# Varying a nanobody against a bacterial glutaredoxin

The surface that this nanobody covered on its target, a bacterial glutaredoxin, was mostly helical, with loops along its edge. It offered small and bulky hydrophobic side chains interspersed with polar and charged ones.

Target sequence: MSAITVYTKPTCPYCLAAKALLRSKGVAFNEISIEGDAAKTREMIERSGRRTVPQIYIGDTHVGGFDDLHALDAQGGLDTLLAATV

Starting nanobody: QVQLQESGGGLVQPGGSLRLSCAASGFTYDDDVMSWVRQAPGEGREWVSDIVLIGNLIYYADSVKGRFTIARDNVKNTLYLLMDSLKSDDTAVYYCAREVVIEELNKRETYWGQGTQVTVSS

The two are predicted to dock like this:
Amino acid sequence: MSAITVYTKPTCPYCLAAKALLRSKGVAFNEISIEGDAAKTREMIERSGRRTVPQIYIGDTHVGGFDDLHALDAQGGLDTLLAATV
Amino acid sequence: QVQLQESGGGLVQPGGSLRLSCAASGFTYDDDVMSWVRQAPGEGREWVSDIVLIGNLIYYADSVKGRFTIARDNVKNTLYLLMDSLKSDDTAVYYCAREVVIEELNKRETYWGQGTQVTVSS
Repeated sequence: MSAITVYTKPTCPYCLAAKALLRSKGVAFNEISIEGDAAKTREMIERSGRRTVPQIYIGDTHVGGFDDLHALDAQGGLDTLLAATV
Repeated sequence: QVQLQESGGGLVQPGGSLRLSCAASGFTYDDDVMSWVRQAPGEGREWVSDIVLIGNLIYYADSVKGRFTIARDNVKNTLYLLMDSLKSDDTAVYYCAREVVIEELNKRETYWGQGTQVTVSS
């Protein structure tokens, strides 16, 4: 089971961007679609406090959405977080 | 009706260069992730590079960073992979792929080309 979770929808362009960034790091991740799934939607909202996709978790750390993931990567913090978790 | 066709492969010596092209037709979506993926004999597929249209983001596998360049020509609807400093372990069939969002069907699809052979051999 992957230590990384990405909540997504099928029609979400930034979800594609998040997956591409994570793929570039050579890491596996678990994609959870909330589309048509009230339980998964509720899970994401309760866990993250956010109603939008994507929502990215690396271990127990809530990174946020794509903009947050991208900013973390640009600062070098994503590689550090991945090394500590994966 | 989406079609992808790779070209530009061939036999090249180590240290050489090639430019791969992927001609696309039938694409109407702006949110694609366009990719190059390769498969060496007897191995699984290995991701090489992405261009993510939203945000105009480009990523490379560590094994090709600094040697390969992905580029896109919107006028010609063509994806390129410029490969420099080729090594024997770059030998593979190279595929282009596009992951698109199909809003009217509320789903994603990935389309693949037929592949083009690159052989790096002395």

All structures and binding outcomes here were computed predictions, not laboratory measurements. Residues are numbered sequentially along each chain, not by an antibody scheme. Each candidate was built from and compared with the parent sequence, the best nanobody up to that point.

## Isoleucine in place of Glu99

Glu99, in the binder's CDR3, rested against target Leu16 and formed a salt bridge with Lys19. With isoleucine there, predicted binding suffered, and the parent was kept. The candidate could not be placed reliably on the target. Removing an acid beside a positively charged surface was a plausible cause.

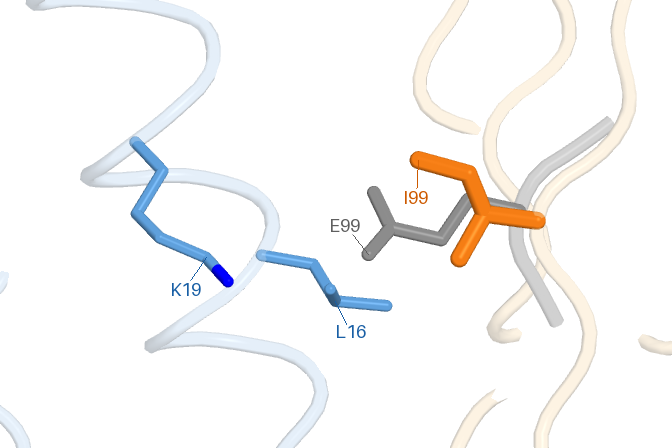
Isoleucine (orange) in place of binder Glu99 (gray), with target Leu16 and Lys19 (blue). Each close-up shows one of several predicted models, with close polar atoms joined by dashes; the text counts only contacts that most of the models share.

## Valine in place of Ile54, serine in place of Arg108

Ile54 in CDR2 touched target Pro13 and Tyr14. Arg108 in CDR3 hydrogen-bonded to the target backbone at Lys9 and Pro10, lay against Pro10 and Leu16, and paired with Glu31, but sat near the like-charged Lys19.

Edited this way, the binder was predicted to bind about as strongly, and neither mutation was kept. Valine retained the old contacts and added target Phe66, while serine held only the Pro10 hydrogen bond. Binder Glu99 lost its salt bridge. Gains and losses may have cancelled.

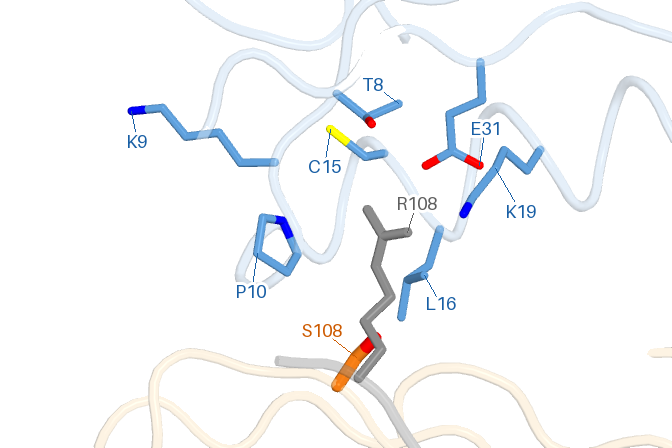
Serine in place of binder Arg108, with target Lys9, Pro10, Leu16, Lys19 and Glu31.

## Isoleucine in place of Val101

Val101 in CDR3 touched only target Thr11. Isoleucine made predicted binding far stronger, and this candidate became the parent sequence. The new side chain reached target Thr11, Cys12, Pro13 and Leu16, so its extra carbon probably filled space that valine had left open.

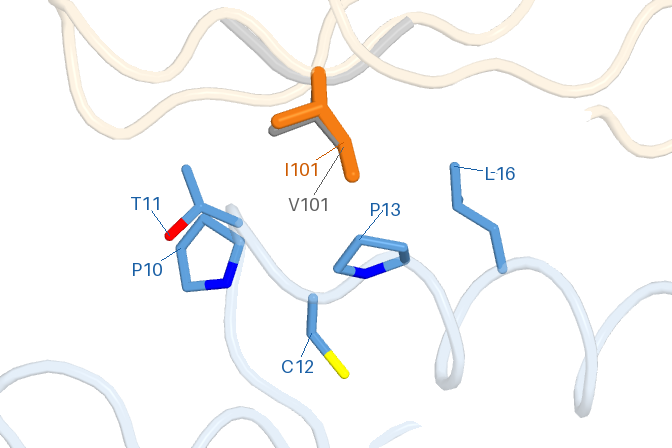
Isoleucine in place of binder Val101, with target Thr11, Cys12, Pro13 and Leu16.

## Arginine in place of Glu99

This mutation reversed the charge of the residue that met target Leu16 and Lys19. Modelled binding afterwards was greatly reduced, and glutamate stayed. No dependable pose emerged, but repulsion from target Lys19 and Arg23 could explain why arginine cost more than neutral isoleucine had.

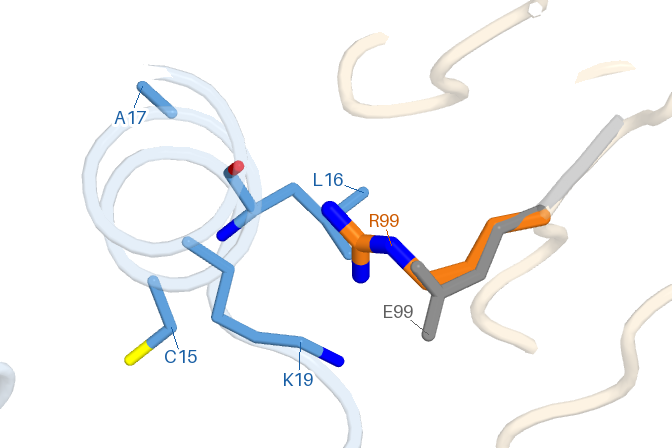
Arginine in place of binder Glu99, laid onto the parent's pose near target Leu16 and Lys19.

## Serine in place of Met34, asparagine in place of Arg108

Met34 in CDR1 had no lasting contact with the target. Arg108 touched target Pro10 and Leu16 and paired with Glu31, still close to Lys19.

When both mutations were applied, predicted binding went up, and both were carried forward. Ser34 made no steady contact either, Asn108 hydrogen-bonded to the target's Pro10 backbone, and binder Glu99 lost its bridge to Lys19. Relief of charge repulsion or a shift within the nanobody might have helped, but neither mutation was tested alone.

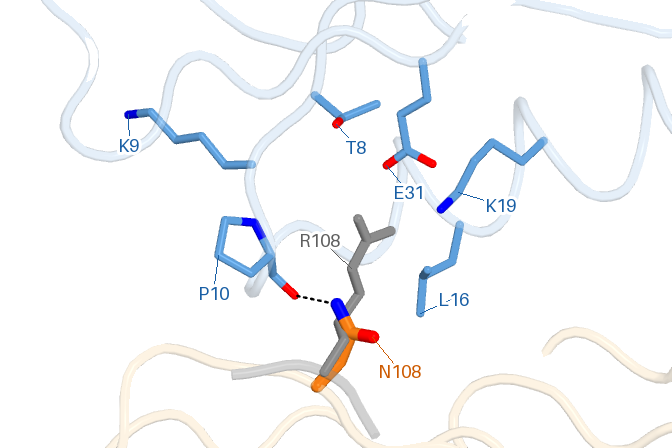
Asparagine in place of binder Arg108, with target Pro10, Leu16, Lys19 and Glu31.

## Valine in place of Ile54

Ile54 lay against target Pro13 and Tyr14. Grafting valine alone onto the parent left its predicted grip essentially unchanged, so isoleucine remained. Valine reached the same residues, suggesting that the extra carbon mattered little here.

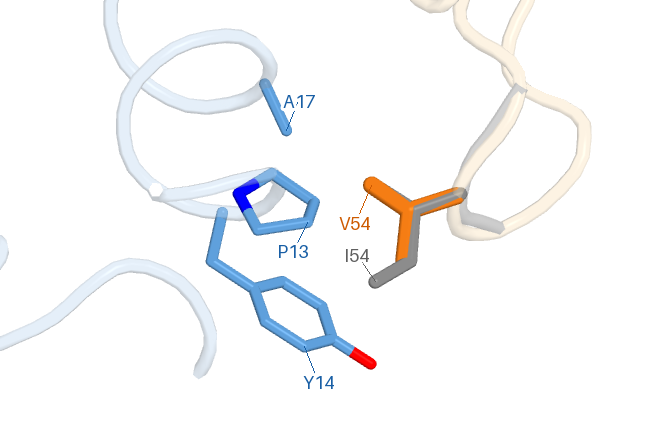
Valine in place of binder Ile54, with target Pro13, Tyr14 and Ala17.

## Glycine in place of Asp50

Asp50 in CDR2 formed a salt bridge with target Arg23. With glycine, computed binding suffered badly, and the mutation was dropped. The model found no convincing placement. Glycine removed the charge and may also have made the binder's backbone too flexible.

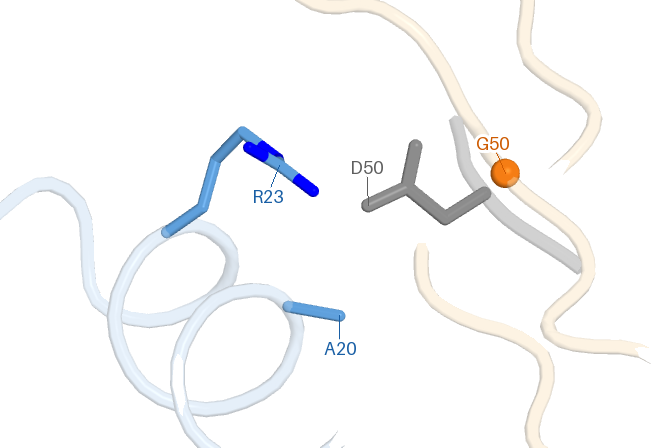
Glycine in place of binder Asp50, laid onto the parent's pose near target Ala20 and Arg23.

## Tyrosines in place of Asp50 and Lys107

Asp50 paired with target Arg23, whereas Lys107 in CDR3 only grazed target Pro10 and Thr11. With both tyrosines, the binder was expected to bind far less strongly, and the parent stood. The pose was uncertain. Losing the acid would fit the glycine result, although the two mutations could not be separated.

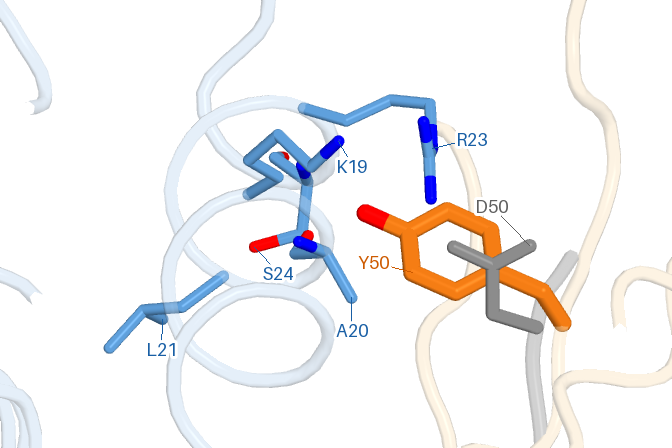
Tyrosine in place of binder Asp50, laid onto the parent's pose near target Ala20, Arg23 and Ser24.

## Histidine in place of Ile101

Ile101 nestled among target Thr11, Cys12, Pro13 and Leu16. Histidine made predicted binding far weaker and was discarded. No trustworthy complex resulted. A flat, polar ring probably suited this spot poorly compared with a branched hydrocarbon.

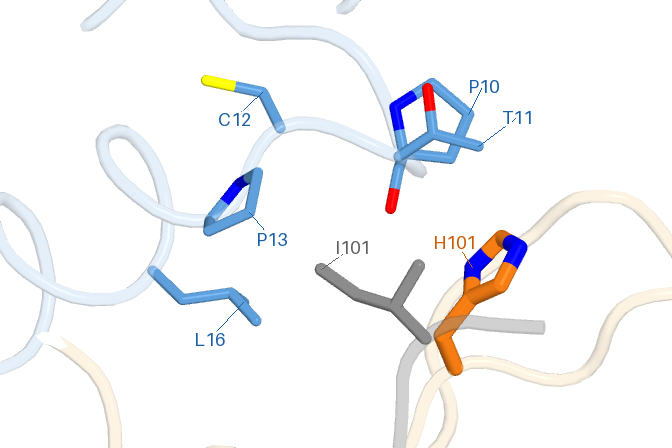
Histidine in place of binder Ile101, with target Thr11, Cys12, Pro13 and Leu16.

## Arginine in place of Lys107

Lys107 brushed target Pro10 and Thr11. Predicted binding after the change to arginine was about the same, and lysine stayed. Arginine kept the charge and made equally marginal contact, which likely explained the small effect.

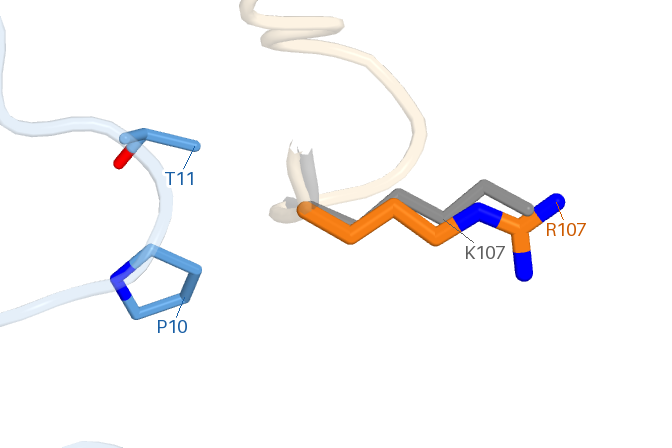
Arginine in place of binder Lys107, with target Pro10 and Thr11.

## Methionine in place of Tyr59

Tyr59 in CDR2 covered Ala20, Leu21 and Ser24 on a target helix. When methionine was introduced, modelled binding went down, and the parent was retained. Methionine kept Leu21 and Ser24 but missed Ala20, and binder Trp47 lost target Arg23. New contacts from binder Val33 and Ile54 apparently did not compensate. A flexible chain may have covered the helix less well than a broad ring.

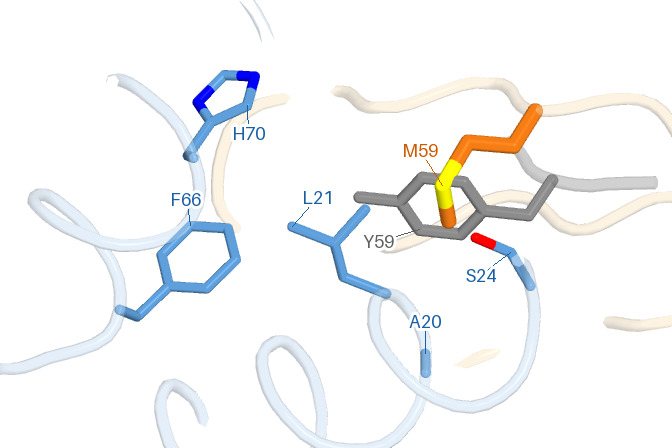
Methionine in place of binder Tyr59, with target Ala20, Leu21 and Ser24.

## Glutamine in place of Asp50, histidine in place of Tyr59

These binder residues faced the same target helix, Asp50 at Arg23 and Tyr59 at Ala20, Leu21 and Ser24. Grafting the pair onto the parent greatly loosened its predicted grip, and neither was kept. The candidate had no reliable pose. The lost charge, the smaller and more polar ring, or both could have been responsible.

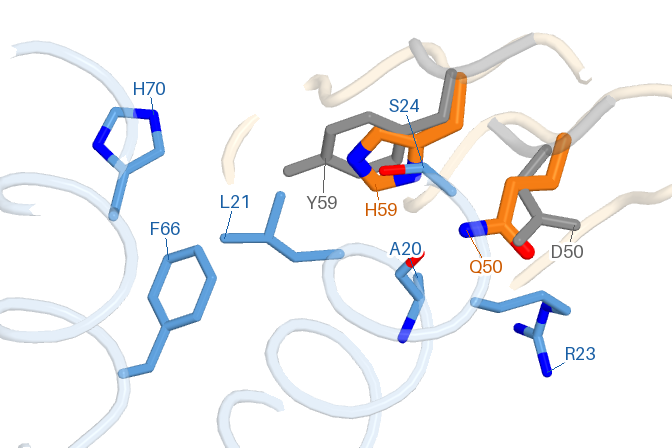
Glutamine and histidine in place of binder Asp50 and Tyr59, laid onto the parent's pose near target Ala20, Leu21, Arg23 and Ser24.

## Isoleucine in place of Lys107

This mutation put a hydrocarbon where lysine skimmed target Pro10 and Thr11. Predicted binding was essentially unaffected, and the parent stood. Isoleucine also scarcely reached them, suggesting that this position contributed little, charged or not.

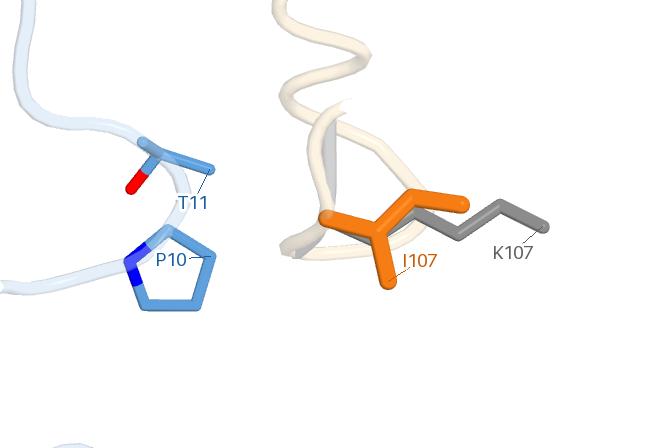
Isoleucine in place of binder Lys107, with target Pro10 and Thr11.

## Tryptophan in place of Tyr59

Tyr59 still lay across target Ala20, Leu21 and Ser24. With tryptophan, the binder was predicted to bind more strongly, and it became the parent sequence. The larger ring kept Ala20 and Leu21 and traded Ser24 for Phe66, probably burying more hydrophobic surface.

Other contacts shifted too. Binder Leu57 gained target His70, and binder Trp47 lost target Ser24. The salt bridge with target Arg23 passed to binder Glu99 from Asp50, which now rested on target Ala20.

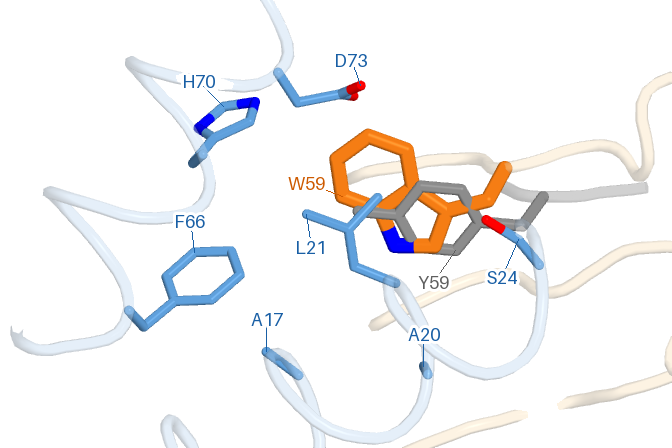
Tryptophan in place of binder Tyr59, with target Ala20, Leu21, Ser24, Phe66 and His70.

## Tyrosine in place of Glu99, tryptophan in place of Ile101

Glu99 touched target Leu16 and paired with Arg23, while Ile101 met target Thr11, Pro13 and Leu16. The two aromatics made computed binding far weaker and were dropped. No clear binding pose emerged. Crowding and the lost acid were both plausible causes.

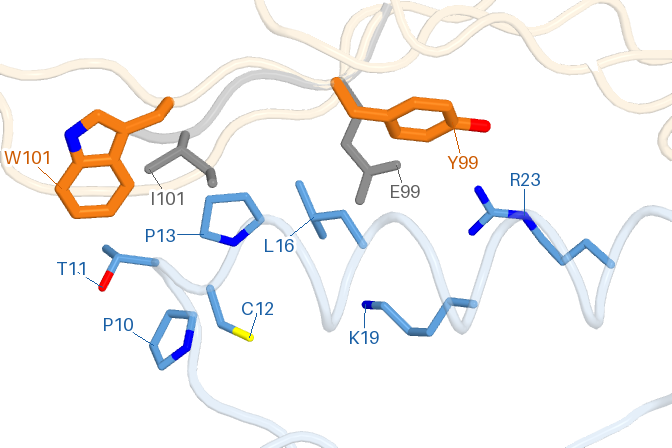
Tyrosine and tryptophan in place of binder Glu99 and Ile101, laid onto the parent's pose near target Thr11, Pro13, Leu16 and Arg23.

## Serine in place of Asp32

Asp32 in CDR1 leaned on target Leu16. Predicted binding after this mutation was sharply reduced, and aspartate stayed. Serine still touched Leu16, as binder Asn108 now did, while target Ala20 gained binder Val33 and lost Asp50. These modest shifts did not explain so large a drop.

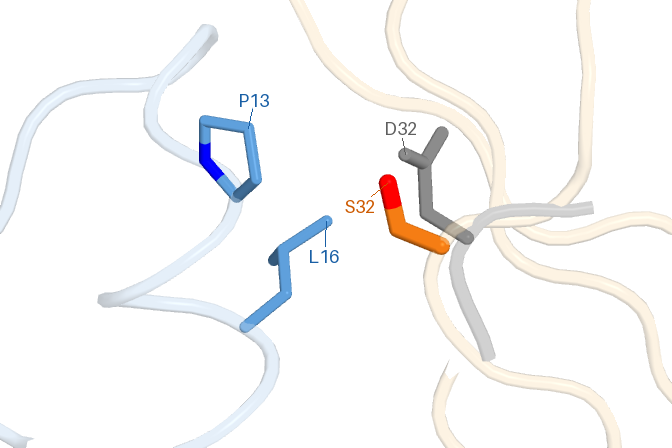
Serine in place of binder Asp32, with target Pro13 and Leu16.

## The final nanobody and the target's preferences

The best design carried serine in place of Met34, tryptophan in place of Tyr59, isoleucine in place of Val101 and asparagine in place of Arg108. It was predicted to bind far better than the start, with a confidently modelled interface.

Final sequence: QVQLQESGGGLVQPGGSLRLSCAASGFTYDDDVSSWVRQAPGEGREWVSDIVLIGNLIWYADSVKGRFTIARDNVKNTLYLLMDSLKSDDTAVYYCAREVIIEELNKNETYWGQGTQVTVSS

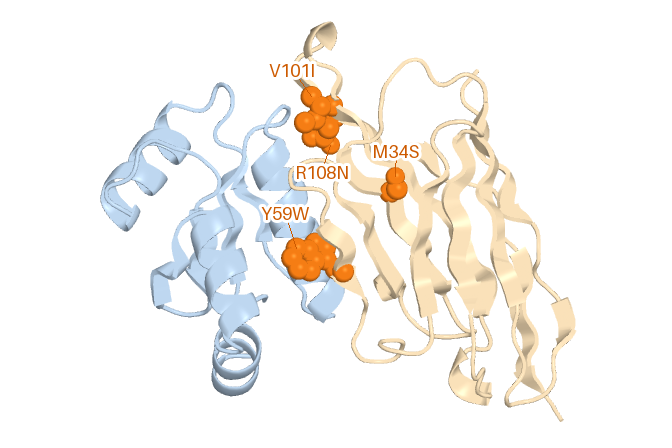
The final complex, with the target pale blue, the binder pale orange and side chains that differ from the start as orange spheres.

The predictions favored well-fitted hydrophobic side chains at two binder positions: isoleucine at 101, against target Thr11, Pro13 and Leu16, and a large aromatic at 59, over target Ala20, Leu21 and Phe66. They also favored acids at binder positions 50 and 99, facing the target helix bearing Lys19 and Arg23, although the exact salt bridges varied. Binder Asp32 was preferred to serine for unclear reasons, and Ser34 and Asn108 were supported only as a pair.

Binder position 54 accepted isoleucine or valine, and 107 tolerated lysine, arginine or isoleucine. The predictions argued against replacing the acids at 32, 50 or 99, putting a polar ring at 101, or exchanging the aromatic at 59 for a flexible chain.